Side-chain preferences of a minibinder against a Rhodospirillales response regulator

A binder at this site had to cover exposed nonpolar side chains while accommodating the acidic and basic groups around them, which are costly to strip of water. The target was a two-component response regulator from Rhodospirillales, possibly a single domain of it, and the binder was a helical protein of 64 residues. All structures and binding effects described here were computed, not measured.

Target sequence: MMRILLIEDDETVASVVTNGMAEANHEVTHTIDGQDGLSRAAKGKFDVMIFDRQLPGGVDGAELLRELRAHDVTTPVLFLSGLGALGDWMTGLEAGGDDYIVKPFVFSELLDRVEALHERRTTPEL

Starting binder sequence: PTLAERAARVLRRMMRRIGRLSPETREEIDSYIELILEYGDEDEDLVRAAFERSRELLREYRRQ

In silico complex, binder last:
């Protein structure tokens, strides 16, 4: 079971992610607002975060992530991107993102990538 | 930095974060990085394909 923060303003995309993750026994906290997302990411204890690149008010999810990383938030982040240009992928990853997926996406592919990020963070040492 | 250089740098960072890679997986990703750096300034589709394949290998390794 993972606790997941989703910052995504598209209600259809958010429903696909929230419902799909719940079916996989993961909990999603969803917000459409970049500043609310930043506050929750700094306060909350999430296992993985999913950020849209383009948010209301001209907010870039990559810039939110740069701010979080500057304040030592190391939680793995996957970007949802409607932008197919390779340079836009690099911008998100260079901001400290750990993976990306291009919209439209297949939910099982998103789930696989999210679980892989969580697995890395919880590297077993027995 | 060029797009190719950016992509190579990101892949190398990701390889370091995993900490332990099989020699075979490391060699395969290193060969993709080499292609990206050699030809990537002239062929964005090559960079995209090589980058995506390298990321798939890293994801599968992490799940093992």
């Amino acid at each position: 079971m993972m606790r997941i923060l989703l910052i995504e303003d598209d209600e259809t995309v958010a429903s696909v992610v929230t419902n799909g993750m719940a079916e996989a026994n993961h909990e999603v906290t969803h917000t459409i607002d970049g500043q609310d997302g930043l506050s929750r990411a700094a306060k909350g204890k999430f296992d993985v975060m999913i950020f849209d690149r383009q948010l209301p008010g001209g907010v870039d999810g990559a810039e939110l992530l740069r701010e979080l990383r500057a304040h030592d938030v190391t939680t793995p982040v996957l970007f949802l991107s409607g932008l197919g240009a390779l340079g836009d992928w690099m911008t998100g990853l260079e901001a400290g993102g750990d993976d990306y997926i291009v919209k439209p996406f297949v939910f099982s592919e998103l789930l696989d990538r999210v679980e892989a990020l969580h697995e890395r963070r919880t590297t077993p040492e027995l | 930095p060029t797009l190719a250089e950016r992509a190579a740098r990101v892949l190398r960072r990701m390889m370091r974060r995993i900490g332990r890679l099989s020699p075979e997986t490391r060699e395969e990703i290193d060969s993709y990085i080499e292609l990206i750096l050699e030809y990537g300034d002239e062929d964005e589709d090559l960079v995209r394909a090589a980058f995506e394949r390298s990321r798939e290998l890293l994801r599968e390794y992490r799940r093992q």

In the starting model, the binder's first and third helices lay against a target helix bearing L86, W89, M90, L93 and E94. The site continued across target D98, D99 and Y100 to a charged stretch running from D112 to R120. Each variant was made from the running best, initially the starting design, and compared with it.

1. The first variant changed R to K at position 48 and R to M at position 62, both in helix 3. R48 had hydrogen-bonded to the backbone of target G84 and rested on W89, while R62 had lain against target R120. The variant was predicted to bind more tightly and became the running best. K48 kept the old contacts and added target A85 and L86, and M62 still met target R120. Relief of charge repulsion and a closer fit were both plausible contributors.

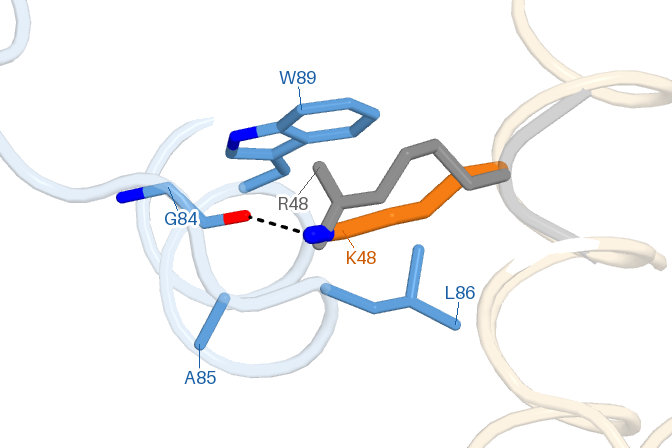
R to K at position 48, with the old side chain in gray, the new one in orange, and target G84, A85, L86 and W89 in blue. Throughout, dashed lines are the polar contacts of just the one model drawn; the text follows the consensus of the predictions, so the two can differ.

2. Helix 1 received A to V at position 7 and R to E at position 17. A7 had touched target M90, and R17 had formed a salt bridge with target D98. Predicted affinity was far lower, and the mutations were dropped. No reliable binding pose emerged, but glutamate may have repelled target D98, or valine may have crowded M90.

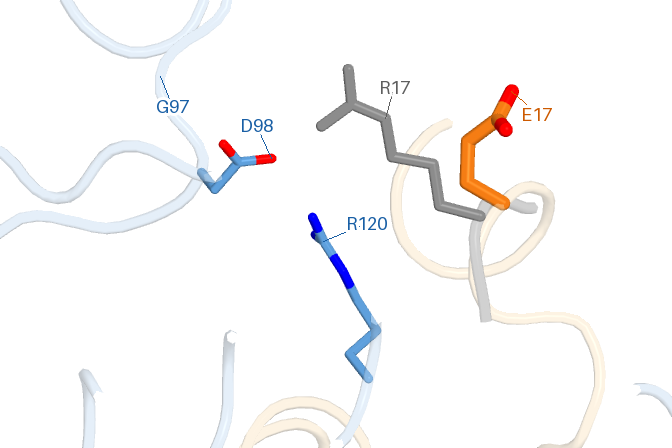
R to E at position 17, overlaid on the earlier pose beside target G97, D98 and R120.

3. In helix 3, E to P at position 44 accompanied R to Y at position 55. E44 had contacted target L86 and hydrogen-bonded to its backbone, while R55 had paired with target D99 and bonded to the D98 backbone. The pair was predicted to be very harmful, and the binder could not be placed with confidence. Proline cannot reproduce glutamate's side-chain interactions, and a rigid tyrosine ring may have fitted poorly beside the target's aspartates.

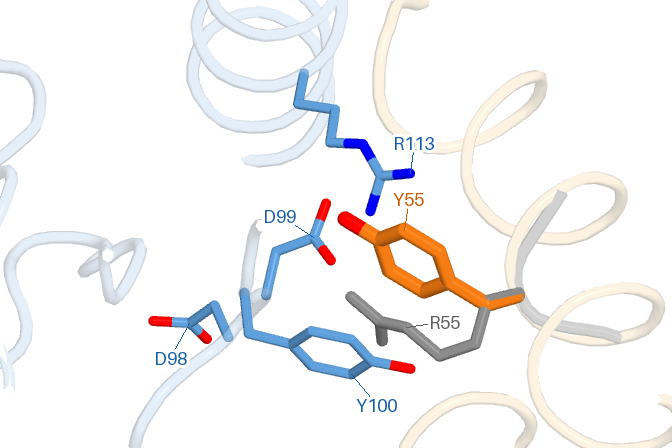
R to Y at position 55, overlaid on the earlier pose beside target D98, D99, Y100 and R113.

4. This variant combined R to M at position 13 with K to E at position 48. R13, in helix 1, had hydrogen-bonded to the target backbone at L93 and G97, and K48 had done so at G84. Binding was predicted to be much weaker, with no dependable pose. Neither new side chain could donate a hydrogen bond to a backbone carbonyl, which offered a likely explanation.

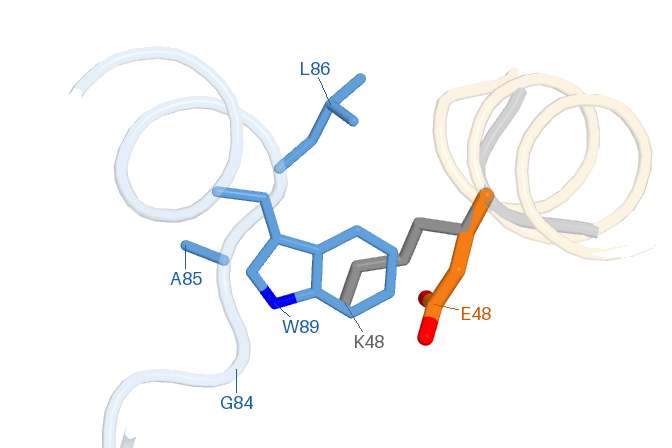
K to E at position 48, overlaid on the earlier pose beside target G84, A85, L86 and W89.

5. The mutations were M to I at position 14, in helix 1, and M to Q at position 62. The methionines had rested on target L93 and R120, respectively. Predicted affinity was lower, so the running best stood. Q62 still reached target R120, but I14 made no consistent contact, and binder E52 lost its hold on target Y100. The shorter, branched isoleucine may have lacked the necessary reach.

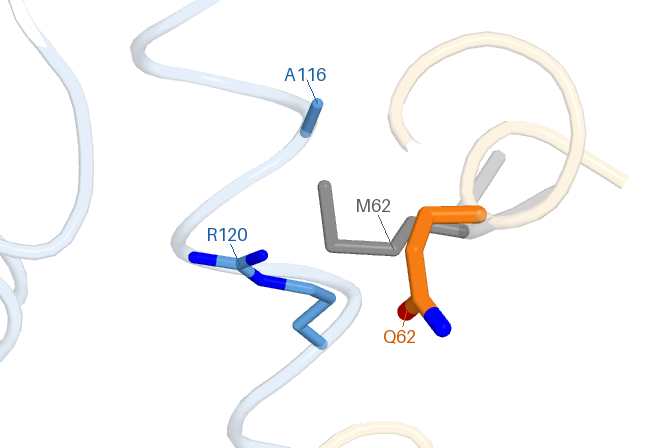
M to Q at position 62, shown with target A116 and R120.

6. M to L at position 14 was paired with E to F at position 52. M14 had touched target L93, while E52, in helix 3, had lain against target W89 and hydrogen-bonded to Y100. This variant was predicted to bind more weakly. L14 met target D98 instead, F52 retained only target W89, and binder K48 lost its bond to target G84. The added aromatic surface apparently did not make up for the lost contacts.

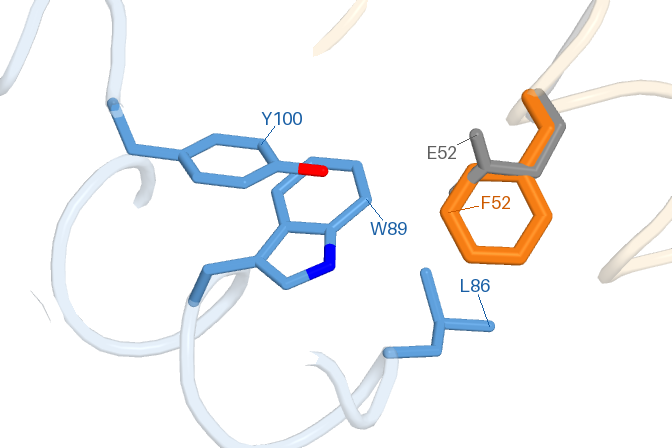
E to F at position 52 near target L86, W89 and Y100, with the old binder overlaid on the new pose.

7. Helix 3 was altered by E to K at position 52 and R to V at position 63. E52 had engaged target W89 and Y100, and R63 had formed salt bridges with target D112 and E115 while covering A116. Together the mutations were predicted to be strongly harmful, leaving the pose uncertain. Valine could not pair with those acids, and lysine may have suited the aromatic pair less well than glutamate.

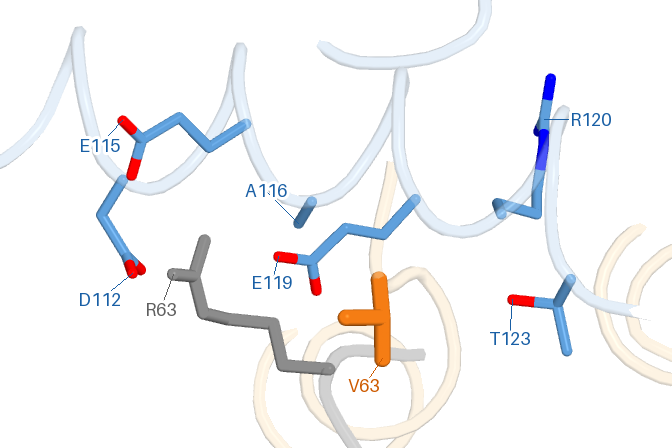
R to V at position 63, overlaid on the earlier pose near target D112, E115, A116 and E119.

8. Near the binder's amino terminus, L to I at position 3 joined R to E at position 6. L3 had only grazed target L86 and G87, whereas R6 had lain on target M90 and paired with E94. Predicted affinity was much lower, and no trustworthy complex was obtained. Repulsion between the new glutamate and target E94 seemed the likelier cause, although the mutations were not tested separately.

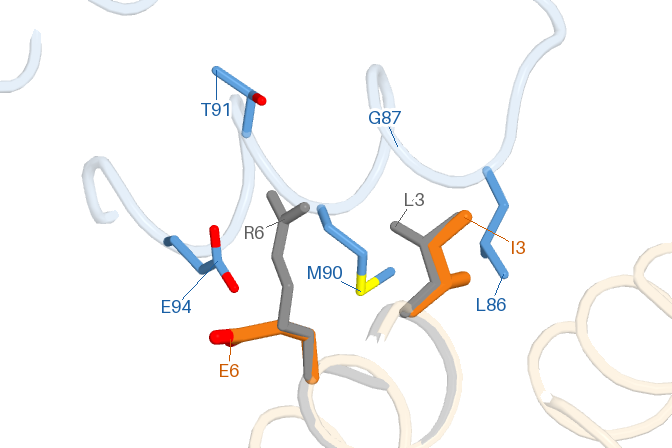
R to E at position 6 and L to I at position 3, overlaid on the earlier pose near target L86, G87, M90 and E94.

9. Two arginines were replaced, R to Y at position 6 and R to N at position 55. Their salt-bridge partners had been target E94 and D99, respectively. The resulting binder was predicted to bind far more weakly and had no well-defined placement. Removing charge pairs from both helices at once may have cost more than the neutral replacements could return.

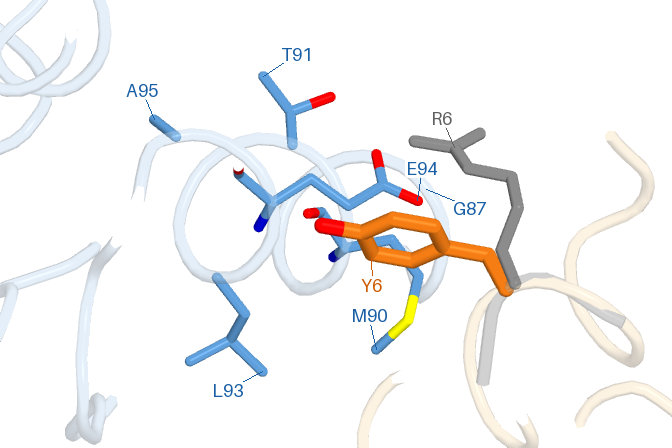
R to Y at position 6, overlaid on the earlier pose near target M90, T91 and E94.

10. A to Y at position 7 was made together with F to D at position 51. A7 had touched target M90, and F51, in helix 3, had spanned target M90, L93 and Y100. The combination was predicted to be severely harmful, and its contacts could not be assigned. Aspartate would have brought a charge onto a nonpolar patch, while tyrosine probably needed more room than alanine had occupied.

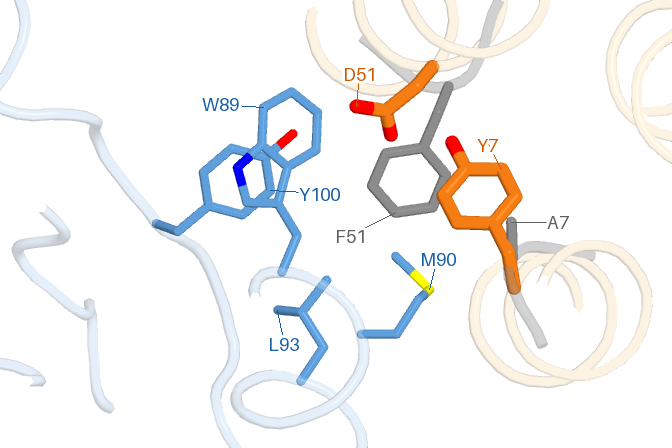
F to D at position 51 and A to Y at position 7, overlaid on the earlier pose beside target W89, M90, L93 and Y100.

11. On successive turns of helix 1 came V to E at position 10 and R to F at position 13. V10 had sat against target M90 and L93, and R13 had bonded to the target backbone at L93 and G97. Affinity was predicted to be far lower. Without a credible pose, the likely explanations were a carboxylate forced against nonpolar side chains and the loss of arginine's hydrogen-bond donors.

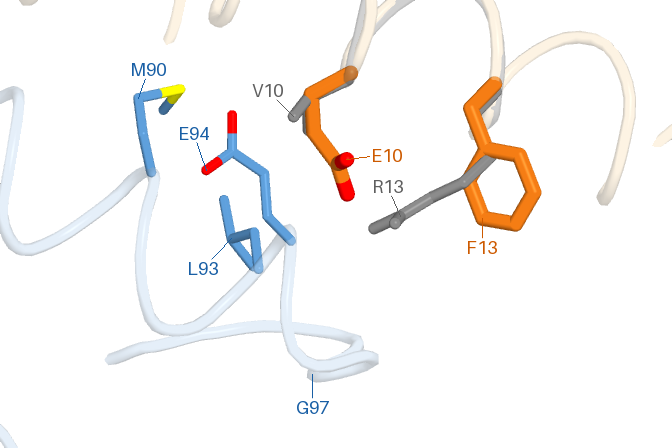
V to E at position 10 and R to F at position 13, overlaid on the earlier pose beside target M90, L93, E94 and G97.

12. This variant carried R to W at position 17 and R to T at position 63. R17 had paired with target D98, and R63 with target D112 and E115. Much weaker binding was predicted, and the orientation of the binder was unresolved. Both mutations took a positive charge away from target carboxylates, which plausibly loosened this end of the interface.

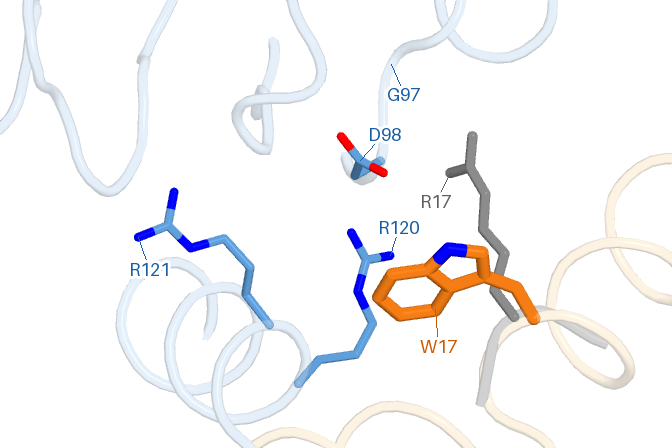
R to W at position 17, overlaid on the earlier pose beside target G97, D98, R120 and R121.

13. M to R at position 14 was combined with R to D at position 55. M14 had contacted target L93, and R55 had engaged target D98 and D99. Predicted affinity was lower, and the variant was set aside. The binder adopted a different pose, in which R14 paired with target D99 close to the like-charged R113, while D55 merely brushed target Y100. The rearrangement may have restored a salt bridge at the expense of the original fit.

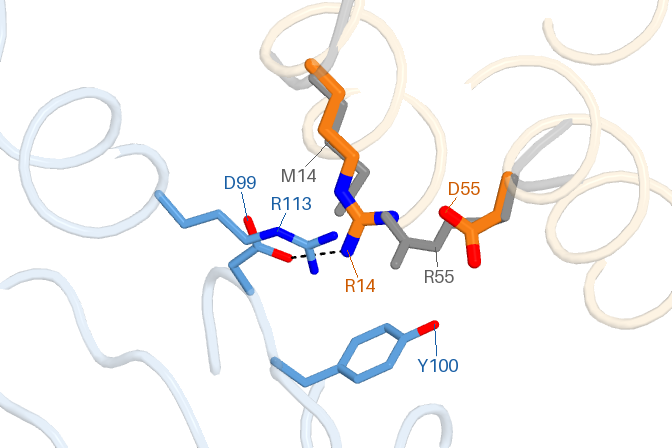
M to R at position 14 and R to D at position 55 near target D99, Y100 and R113, with the old binder overlaid on the new pose.

14. Helix 3 received R to M at position 55 and Y to A at position 61. R55 had paired with target D99 and bonded to the D98 backbone, whereas Y61 had made no lasting target contact. The pair was predicted to be helpful and was carried forward. M55 lay against target D99, binder M14 reached target D98, and binder R17 and G19 formed main-chain hydrogen bonds with target T123 and R121, although some contacts with target L86 were lost. The salt bridge at position 55 thus appeared dispensable here, perhaps because methionine preserved a long, flexible packing surface, but neither mutation could be credited alone.

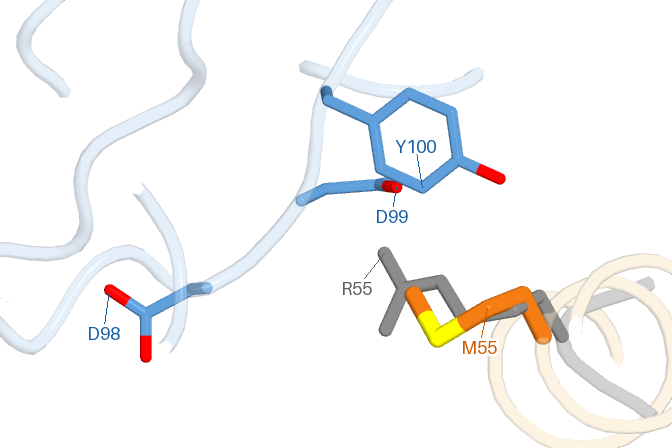
R to M at position 55, shown with target D98, D99 and Y100.

15. R to G at position 17 accompanied F to I at position 51. R17 had bonded to target D98 and T123, and F51 had covered target L86, M90, L93 and Y100. The variant was predicted to bind much more weakly and yielded no convincing pose. Glycine removed the charged side chain and may have frayed the end of helix 1, while isoleucine probably covered less of the patch than the ring had.

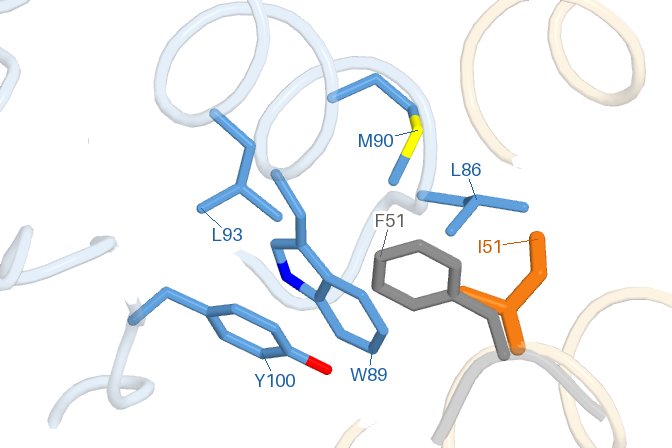
F to I at position 51, overlaid on the earlier pose beside target L86, W89, M90, L93 and Y100.

16. Here M to S at position 14 was paired with F to I at position 51. M14 had touched target L93 and D98, and F51 had occupied the adjoining nonpolar patch. Predicted affinity was far lower. In a shifted pose, S14 made no persistent contact, I51 only skimmed the patch, and the main-chain bonds to target R121 and T123 disappeared. Two smaller side chains probably left the centre of the interface underfilled.

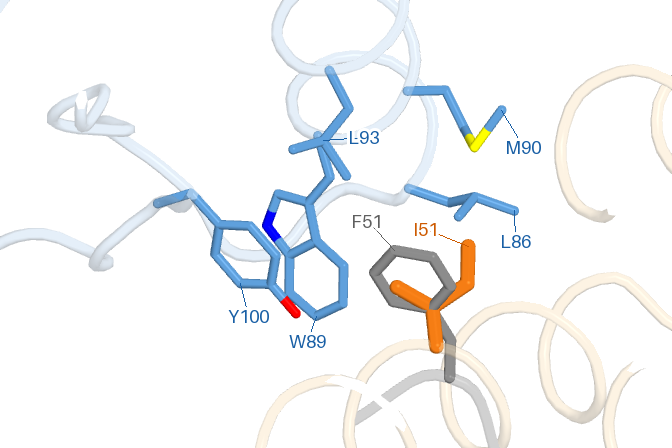
F to I at position 51, shown with target L86, W89, M90, L93 and Y100.

17. The mutations were I to T at position 18, in the loop after helix 1, and V to A at position 47, in helix 3. I18 had leaned on target R120, and V47 on target L86. This variant was predicted to bind far more tightly and became the running best. T18 and A47 made only glancing contact with target R121 and L86, respectively. Binder A7 regained target M90 and binder E44 regained target L86, although the bond to target T123 was lost. Smaller side chains may have let the helices settle, but the contacts did not fully explain so large a gain.

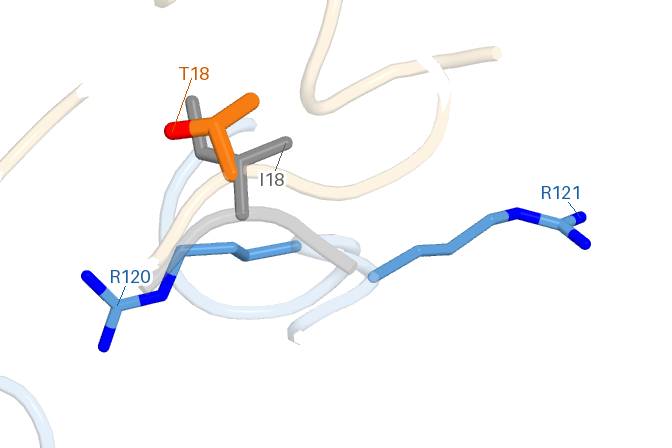
I to T at position 18, shown with target R120 and R121.

18. M to D at position 14 was introduced with F to I at position 51. M14 had lain on target L93 and D98, and F51 had contacted target L86, W89, M90, L93 and Y100. The mutations were predicted to be very harmful, with no reliable placement of the binder. An aspartate facing target L93 and D98 would have suited neither, probably compounding the loss of the ring.

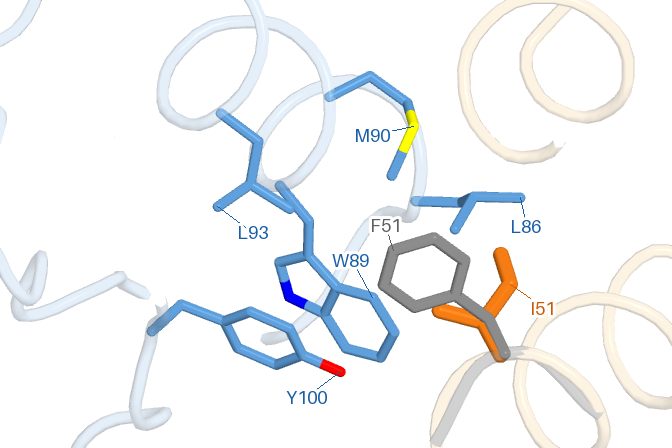
F to I at position 51, superimposed on the earlier pose among target L86, W89, M90, L93 and Y100.

19. R to M at position 13 was combined with F to I at position 51. R13 had hydrogen-bonded to the backbone of target L93, and F51 had spanned the nonpolar patch. Binding was predicted to be much weaker, and the running best was retained. M13 touched target L93 without the hydrogen bond, I51 kept only target W89, and binder A7 left target M90. New hydrogen bonds from binder R6 and R17 to target T91 and G97 apparently did not compensate.

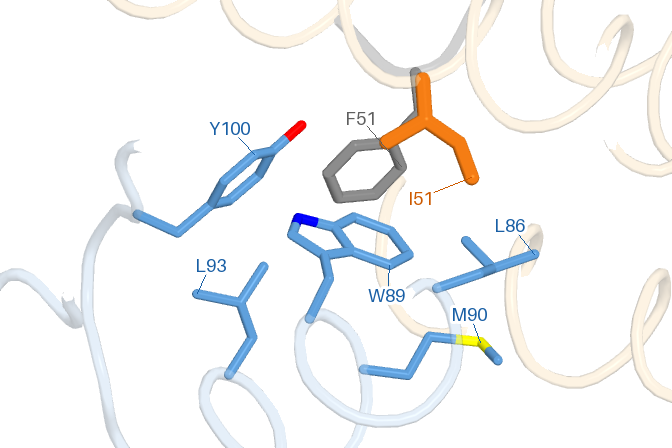
F to I at position 51, drawn beside target L86, W89, M90, L93 and Y100.

The best design overall was variant 17, whose predicted affinity was far higher than that of the starting design. It carried K48 and M62 from variant 1, M55 and A61 from variant 14, and its own T18 and A47.

Final binder sequence: PTLAERAARVLRRMMRRTGRLSPETREEIDSYIELILEYGDEDEDLAKAAFERSMELLREAMRQ

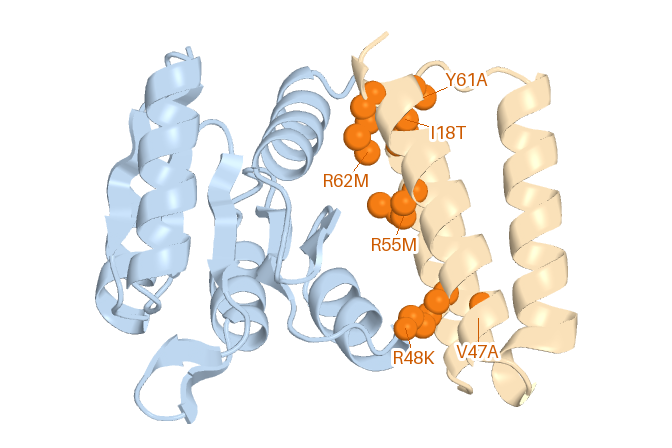
The whole final complex, with the target in pale blue, the binder in pale orange and the side chains that differ from the start as orange spheres.

Taken together, the predictions favored a nonpolar centre built around binder F51, whose broad ring met target L86, W89, M90, L93 and Y100. Helix 1 completed this centre with a small A7, a nonpolar V10 and a long, flexible M14. Every variant that replaced F51 or M14 had lower predicted affinity, although mutations always came in pairs, so each preference at a single position remained an inference.

Around the centre, the favored binder placed arginines at positions 6, 17, 59 and 63, opposite target E94, D98, D99 and the acidic cluster of D112, E115 and E119, respectively, though position 59 was never varied. Long hydrogen-bond donors at positions 13 and 48 reached the target backbone, and glutamates at 44 and 52 lay against target L86 and W89. The improved variants had methionine at position 55 and at position 62, which faced the basic target R120, along with smaller residues at 18, 47 and 61. The predictions argued against acidic or undersized side chains in the nonpolar centre, added bulk at position 7, and removal or reversal of the positive charge at positions 6, 13, 17, 48 and 63.